Editing a nanobody against UPF0223 protein H1Z91_10450

The target is UPF0223 protein H1Z91_10450 from Bacillota.

Target sequence: MQEYQYPLDLDWTTDEMVIVMKMWEDLERANEKGINNEAFLKTYQQFKTVVKSIGEEKRLGREFEKASGYSLYRTVQQAKKNPNKNLRMNG

Starting nanobody, numbered sequentially along the chain: QLQLVESGGGLVQAGGSLRLSCTASGSADFMGWFRQGPGKEREFVAVISVSSGRTYYVDSVKGRFTISRDNAKNTLYLQMNSLKSEDTAVYYCAAIRAGDDRITWYWGKGTRVTVSS

Structure prediction before any mutation:
């Protein structure tokens, strides 16, 4: 049974909600089974079209990390260092 | 084209339970339930990721509704317990294909749930 839910904002449109859920799913994948860095960063770029402010991104990332143990910030930074490799983080 | 067929709606007394089903004709990345009450806009109820199985619920249904999926039958369920009159709505099954350059939404025709007091 899952112990947490995805952070979502009910003010988002349905398309925006899906984009953000994809970010959380790929963040989980990066910290669990692994994910291609280029694919992860592509999802992150789409996420930034919905969550445009750095402050909001940090708040959502902290909420997700509190719930899951996985850091959006650290995962993005690691993916950027090796974009041609697969990413697998320990949370 | 992805087709969605809902069933399981009906009339139920407050405090009762009902299970909705939705069979999909093909694959999706996410599936979920939305609802539209009388004179209201369609609102999010619950969603499940097809690949990970993780779920999310609107706060008003947490602890009362459970979304689940049978992968072999390509069927989505919504178990609704402790129903309230404010749960009265047409419930729509949704499937989402989230491709690289577009998100495509597929909707069922809806199934009506009426909760009497």
């Amino acid at each position: 049974m899952q112990e947490y839910q995805y952070p979502l904002d009910l003010d988002w449109t349905t398309d925006e909600m899906v984009i953000v859920m994809k970010m959380w799913e790929d963040l989980e994948r990066a910290n669990e089974k692994g994910i291609n860095n280029e694919a992860f960063l592509k999802t992150y770029q789409q996420f930034k079209t919905v969550v445009k402010s750095i402050g909001e991104e940090k708040r959502l990332g902290r909420e997700f990390e509190k719930a899951s143990g996985y850091s959006l910030y650290r995962t993005v930074q690691q993916a950027k260092k090796n974009p041609n490799k697969n990413l697998r983080m320990n949370g | 084209q992805l087709q969605l067929v809902e069933s399981g709606g009906g009339l139920v007394q407050a405090g009762g339970s009902l299970r909705l089903s939705c069979t999909a004709s093909g694959s999706a990345d996410f599936m979920g339930w939305f609802r539209q009450g009388p004179g209201k806009e369609r609102e999010f109820v619950a969603v499940i990721s097809v690949s990970s199985g993780r779920t999310y619920y609107v706060d008003s249904v947490k602890g009362r509704f459970t979304i689940s999926r049978d992968n072999a039958k390509n069927t989505l369920y919504l178990q609704m317990n402790s129903l309230k009159s404010e749960d009265t709505a047409v419930y729509y099954c949704a499937a989402i294909r989230a491709g690289d350059d577009r998100i495509t939404w597929y909707w069922g025709k809806g199934t009506r749930v009426t909760v009497s007091s």

All structures and changes in binding described here are computed predictions, not laboratory measurements.

Round 1 makes G53Y and T55Y in the starting nanobody, our initial template. Gly53 has no steady partner, and Thr55 only grazes target Gln5. The pair is predicted to be tolerated, with no real gain, so the template stays. Tyr55 rests against target Glu3 and hydrogen bonds to it, apparently adding little, while Tyr53 finds no lasting contact.

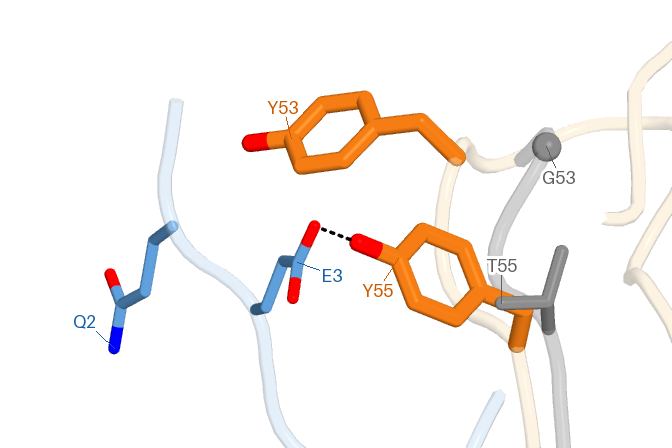
T55Y and G53Y with target Gln2 and Glu3, showing old side chains in gray, new ones in orange and target residues in blue. Each close-up shows one of several predicted models, with close polar atoms joined by dashes; the text follows the consensus of the predictions, so the two can differ.

Round 2 tries R54F and Y56N. Arg54 lies against target Tyr4 and Tyr6, hydrogen bonds to Tyr4 and forms a salt bridge with Glu28; binder Tyr56 touches target Gln5 and Leu8. Predicted binding is about unchanged, and neither edit is kept. Phe54 meets the same partners without the polar bonds, while Asn56 touches target Leu8 and hydrogen bonds to the Tyr6 backbone. A loss and a gain may be cancelling.

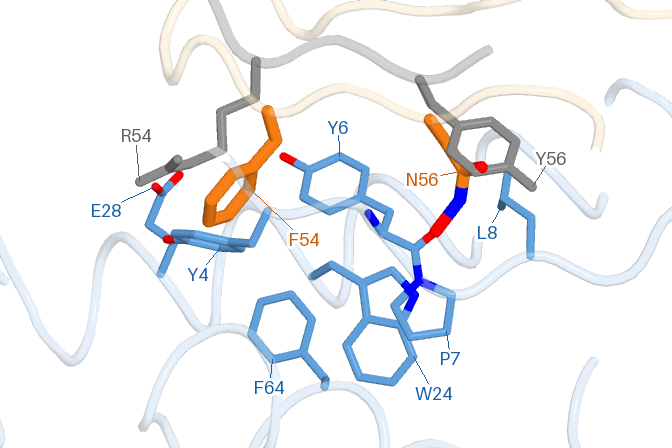
R54F and Y56N with target Tyr4, Tyr6, Leu8 and Glu28.

Round 3 combines F30Y and I103G. Phe30 covers the target's helical residues Val18, Met21 and Glu25, and Ile103 touches target Asp15, Val18 and Ile19. The edits are predicted to be damaging and are dropped. The variant cannot be placed reliably. Glycine probably gives up useful nonpolar contact, though the new hydroxyl at binder position 30 could also matter.

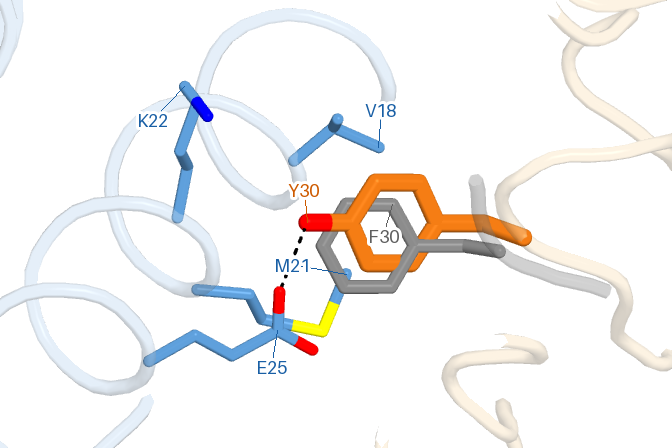
F30Y with target Val18, Met21, Lys22 and Glu25.

Round 4 makes A28S and W105F. Ala28 has no steady target contact, whereas Trp105 leans on target Thr14 and Val18 and hydrogen bonds to Asp15. The result is a predicted loss, so the template stands. No dependable binding geometry emerges. Phenylalanine cannot donate tryptophan's hydrogen bond, which might matter in this template.

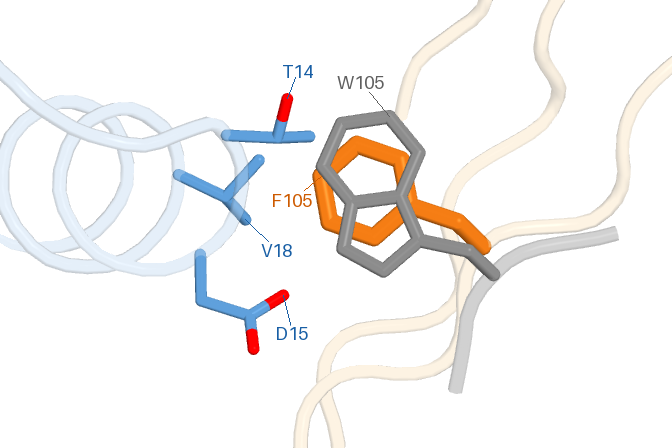
W105F with target Thr14, Asp15 and Val18.

Round 5 pairs I103T with W105F, replacing residues that together cover target Thr14, Asp15, Val18 and Ile19. This variant is predicted to bind more weakly and is set aside. Its placement is uncertain, but shrinking both side chains in this way may leave target Val18 poorly covered.

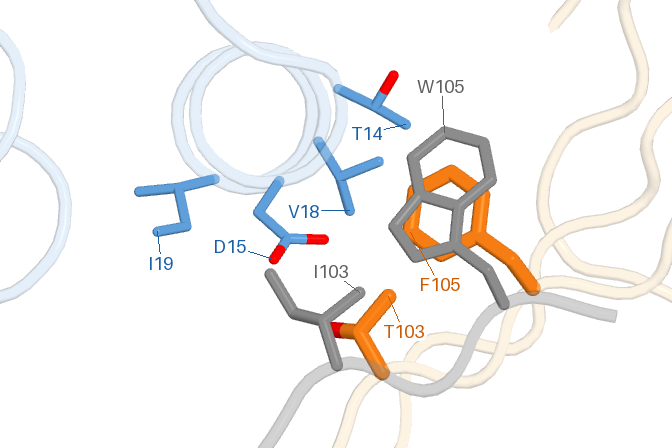
W105F and I103T with target Thr14, Asp15, Val18 and Ile19.

Round 6 introduces S49T and Y56T. Ser49 hydrogen bonds to target Glu25, and Tyr56 sits against target Gln5 and Leu8. The pair is predicted to boost binding and enters the template. Thr49 now simply rests against target Glu25, while Thr56 touches target Leu8 and hydrogen bonds to the Tyr6 backbone. Binder Phe44 gains target Leu8, and binder Phe30 loses target Glu25. A short polar residue at 56 may let the target loop settle closer, although either edit could be responsible.

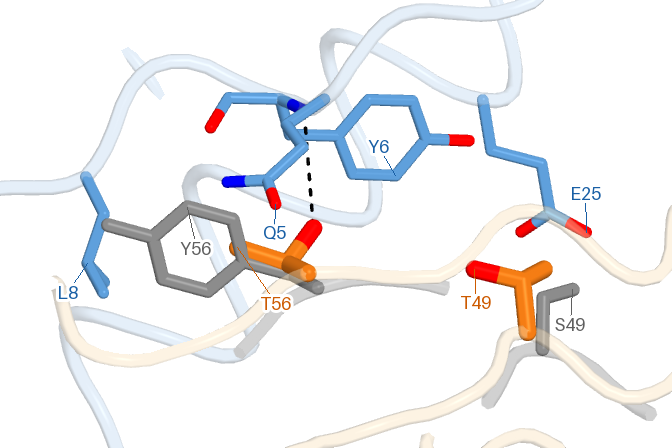
Y56T and S49T with target Gln5, Tyr6, Leu8 and Glu25.

Round 7 tests R54Q and T56Y. Here Arg54 engages target Met1, Gln2, Tyr4 and Tyr6 and pairs with Glu28, while Thr56 holds target Leu8 and the Tyr6 backbone. The change is predicted to diminish binding and is not kept. Gln54 still touches both target tyrosines and bonds to the Gln2 and Tyr4 backbone, Tyr56 retains only target Leu8, and binder Thr49 picks up target Tyr6. Losing the salt bridge, the threonine's backbone bond or both is the likely cost.

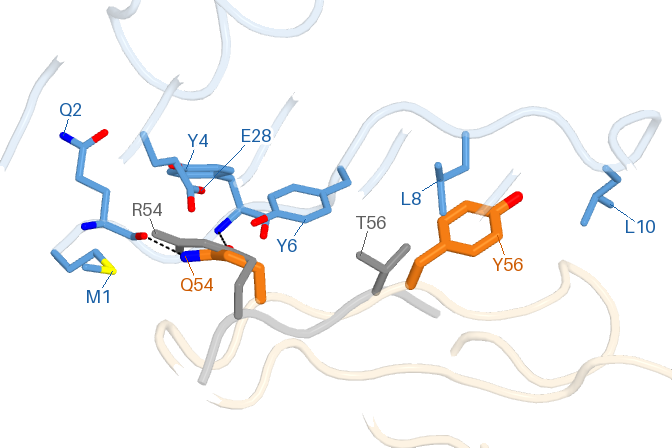
R54Q and T56Y with target Gln2, Tyr4, Tyr6, Leu8 and Glu28.

Round 8 makes T56N and I96L. Thr56 bonds to the target's Tyr6 backbone and touches Leu8, and Ile96 contacts target Val18. A large predicted loss follows, leaving the template as it is. There is no trustworthy arrangement to inspect, and since Asn56 is tolerated in round 2 and leucine is a conservative swap, the cause is unclear.

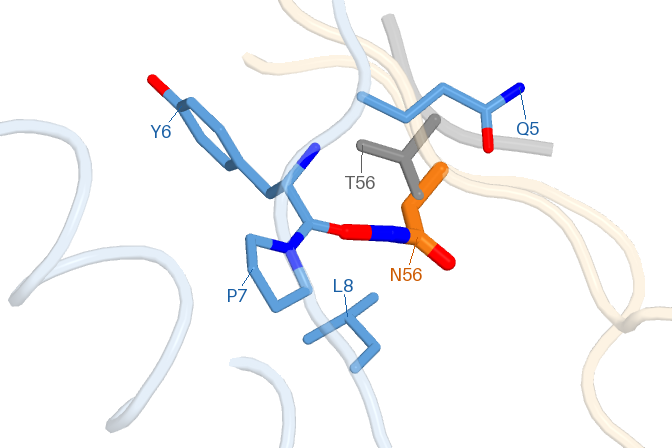
T56N with target Gln5, Tyr6, Pro7 and Leu8.

Round 9 brings I103L and W105V. Ile103 touches target Asp15, Val18 and Ile19; Trp105 touches target Thr14 and Val18 and bonds to Asp15. Together they are predicted to be advantageous, and both are carried forward. Leu103 spans target Val18, Ile19 and Lys22, and Val105 keeps target Val18. Binder Phe30 trades target Val18 for Lys22 and Glu25, while binder Asp29 comes near the like-charged target Glu25. The tryptophan's hydrogen bond is evidently dispensable here, perhaps because two aliphatic side chains fit the helix better.

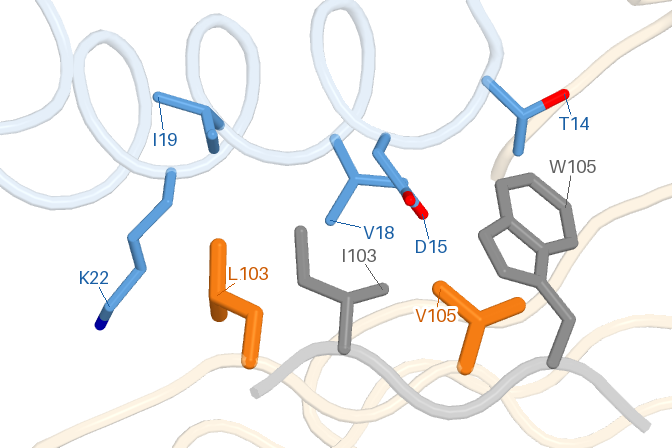
I103L and W105V with target Thr14, Asp15, Val18, Ile19 and Lys22.

Round 10 tries T56Y and L103T. Thr56 contacts target Gln5, Leu8 and the Tyr6 backbone, and Leu103 covers target Val18, Ile19 and Lys22. The variant is predicted to bind far more weakly and is discarded. It finds no convincing position on the target. Tyrosine may forfeit the backbone bond, as in round 7, but the share due to Thr103 is unknown.

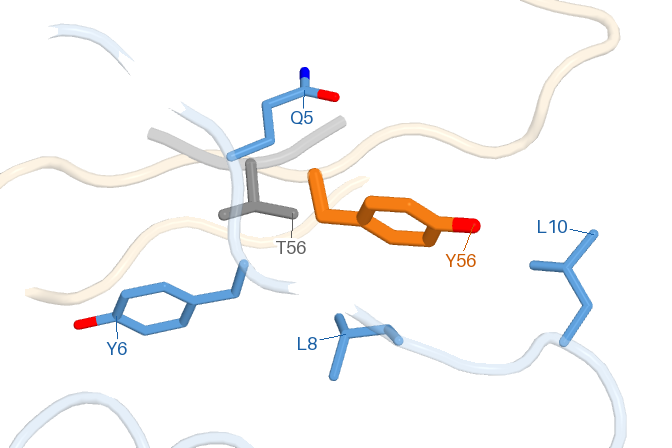
T56Y with target Gln5, Tyr6, Leu8 and Leu10.

Round 11 combines R54L and D101W. Arg54 engages target Tyr4, Tyr6 and Glu28, while Asp101 just brushes target Lys42. The edits are predicted to be very harmful, and the template is retained. The binding geometry is unresolved. Leucine can make neither of arginine's polar bonds, and a bulky tryptophan might also disturb the binder's loop.

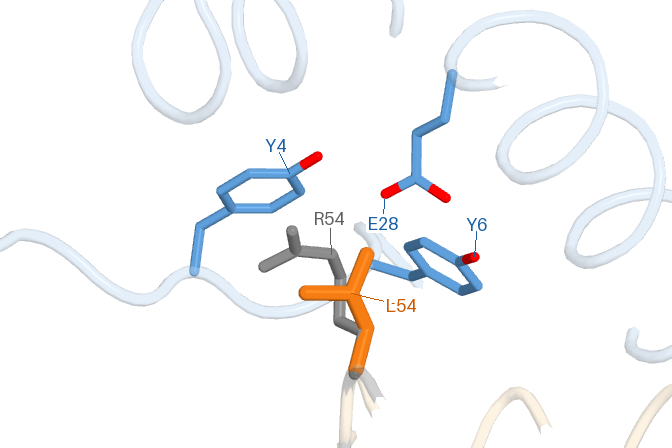
R54L, laid onto the template's pose, with target Tyr4, Tyr6 and Glu28.

Round 12 pairs I96L with L103T. Both old residues touch target Val18, and Leu103 also reaches target Ile19 and Lys22. The outcome is a large predicted gain, and this becomes the template. Leu96 stays on target Val18, while Thr103 contacts target Val18 and Ile19 and hydrogen bonds to Asp15. Binder Phe30 regains target Val18, and binder Val105 adds target Thr14. Threonine plausibly suits this spot by offering a methyl to the nonpolar patch and a hydroxyl to the acid beside it. Yet each edit appears in earlier predicted losses, so the benefit seems to depend on the surrounding residues.

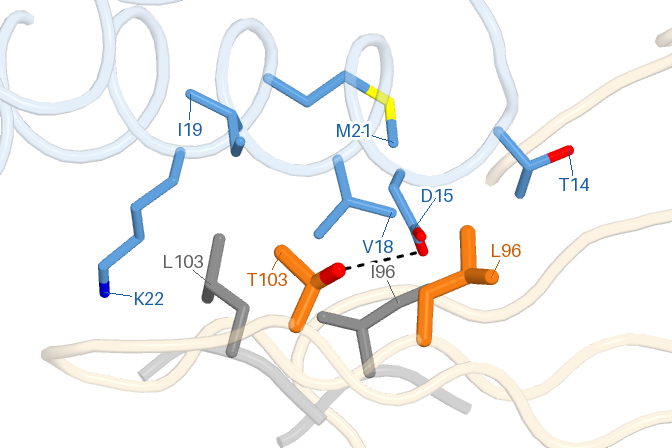
L103T and I96L with target Asp15, Val18, Ile19 and Lys22.

Round 13 makes T55N and T56W. Thr55 skims target Tyr4 and Gln5, and Thr56 touches target Gln5 and Leu8 while bonding to the Tyr6 backbone. The pair is predicted to diminish binding sharply and is dropped. Asn55 remains peripheral, and Trp56 touches target Gln5, Tyr6 and Leu8 without the backbone bond. Binder Thr49 loses a hydrogen bond to target Tyr6 and its contact with Glu25, and binder Phe30 loses target Lys22, although binder Arg54 gains packing with target Glu28 and a salt bridge to Glu32. The large ring probably displaces its neighbors.

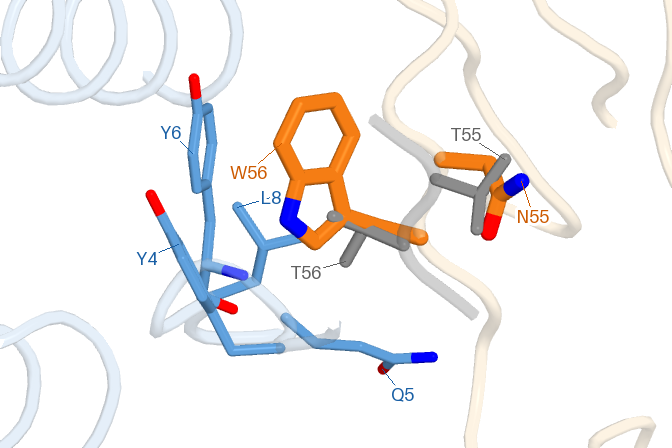
T56W and T55N with target Tyr4, Gln5, Tyr6 and Leu8.

Round 14 tests F30Q and R54K. Phe30 covers target Val18, Met21, Lys22 and Glu25. Arg54 lies along target Tyr4 and Tyr6, bonds to Tyr4's side chain and backbone, and pairs with Glu28. These edits are predicted to be severely damaging and are not adopted. The complex is too uncertain to read, but glutamine lacks the ring's broad nonpolar face, and lysine, though positive, may not reproduce arginine's hydrogen bonds.

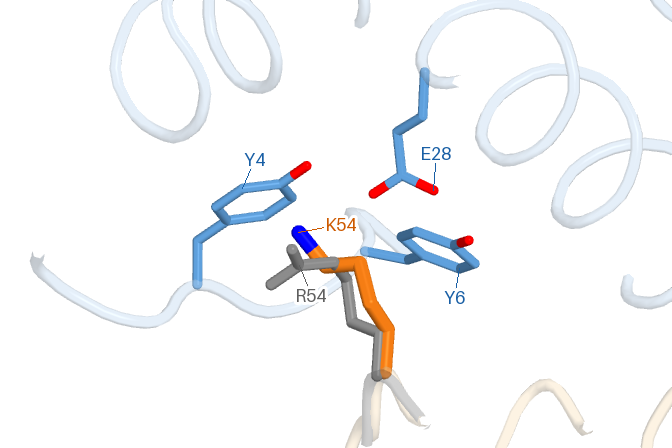
R54K, laid onto the template's pose, with target Tyr4, Tyr6 and Glu28.

Round 15 applies F30I and R54E, again replacing the ring on the target helix and the arginine that meets target Tyr4, Tyr6 and Glu28. Predicted binding is much weaker, so the template holds. No reliable complex appears. Glutamate would likely repel target Glu28, and isoleucine may cover less of the helix.

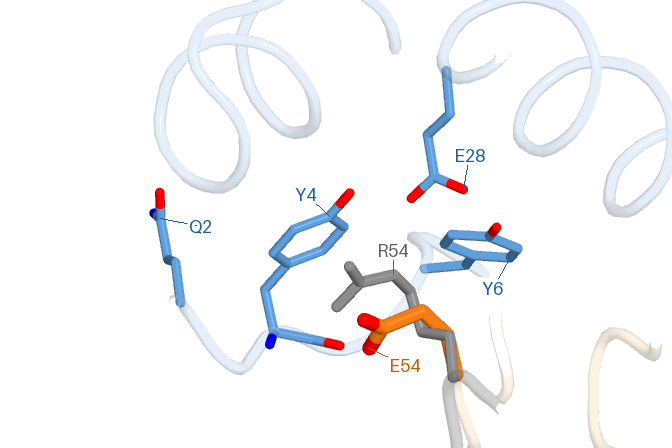
R54E with target Gln2, Tyr4, Tyr6 and Glu28.

Round 16 introduces L96D and D100R. Leu96 sits against target Val18, and Asp100 has only a glancing contact with target Gln46. The predicted loss is large, and neither edit is kept. The variant has no well-defined placement. Putting a charge against nonpolar target Val18 is a plausible cause, though the charge reversal at binder position 100 may contribute.

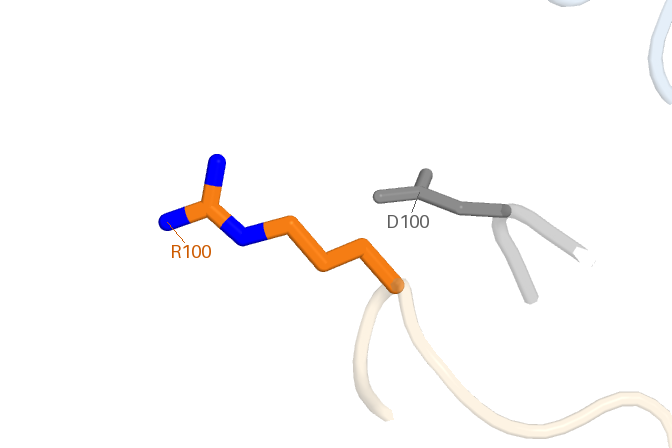
D100R, laid onto the template's pose, with no target residue close enough to draw.

The best design is the round 12 template, which carries S49T, Y56T, I96L, I103T and W105V and is predicted to bind far more tightly than the start.

Final sequence: QLQLVESGGGLVQAGGSLRLSCTASGSADFMGWFRQGPGKEREFVAVITVSSGRTTYVDSVKGRFTISRDNAKNTLYLQMNSLKSEDTAVYYCAALRAGDDRTTVYWGKGTRVTVSS

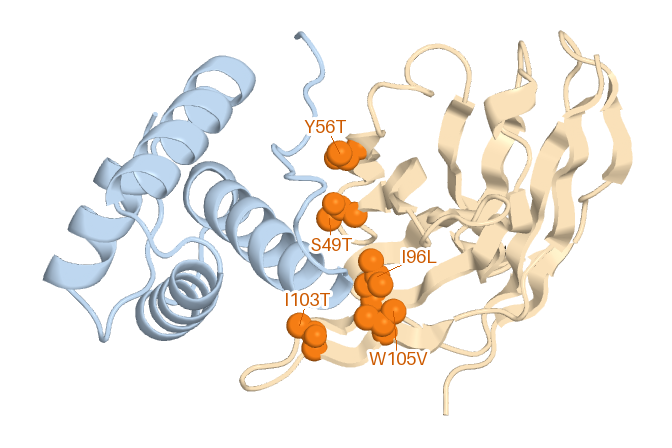
The whole final complex, with the target in pale blue, the binder in pale orange and side chains that differ from the start as orange spheres.

The predictions favor a binder that holds both the target helix around Val18 and the loop from Tyr4 to Leu10. On the helix, they favor the binder's aromatic Phe30, aliphatic Leu96 and compact Val105, with Thr103 bridging the nonpolar patch and target Asp15. On the loop, they favor the binder's small polar Thr56 and Thr49, both hydrogen bonding to target Tyr6, and binder Arg54, which links the target's tyrosines to Glu28. Binder Phe34, Phe44, Val47 and Val58 add nonpolar contacts but are untested.

The predictions argue against bulky rings at binder position 56, a charge at 96, glycine at 103 and replacing Phe30 or Arg54, although Phe54 is tolerated alongside Asn56. Because every edit comes paired with another, these preferences are best read as combinations that suit the target.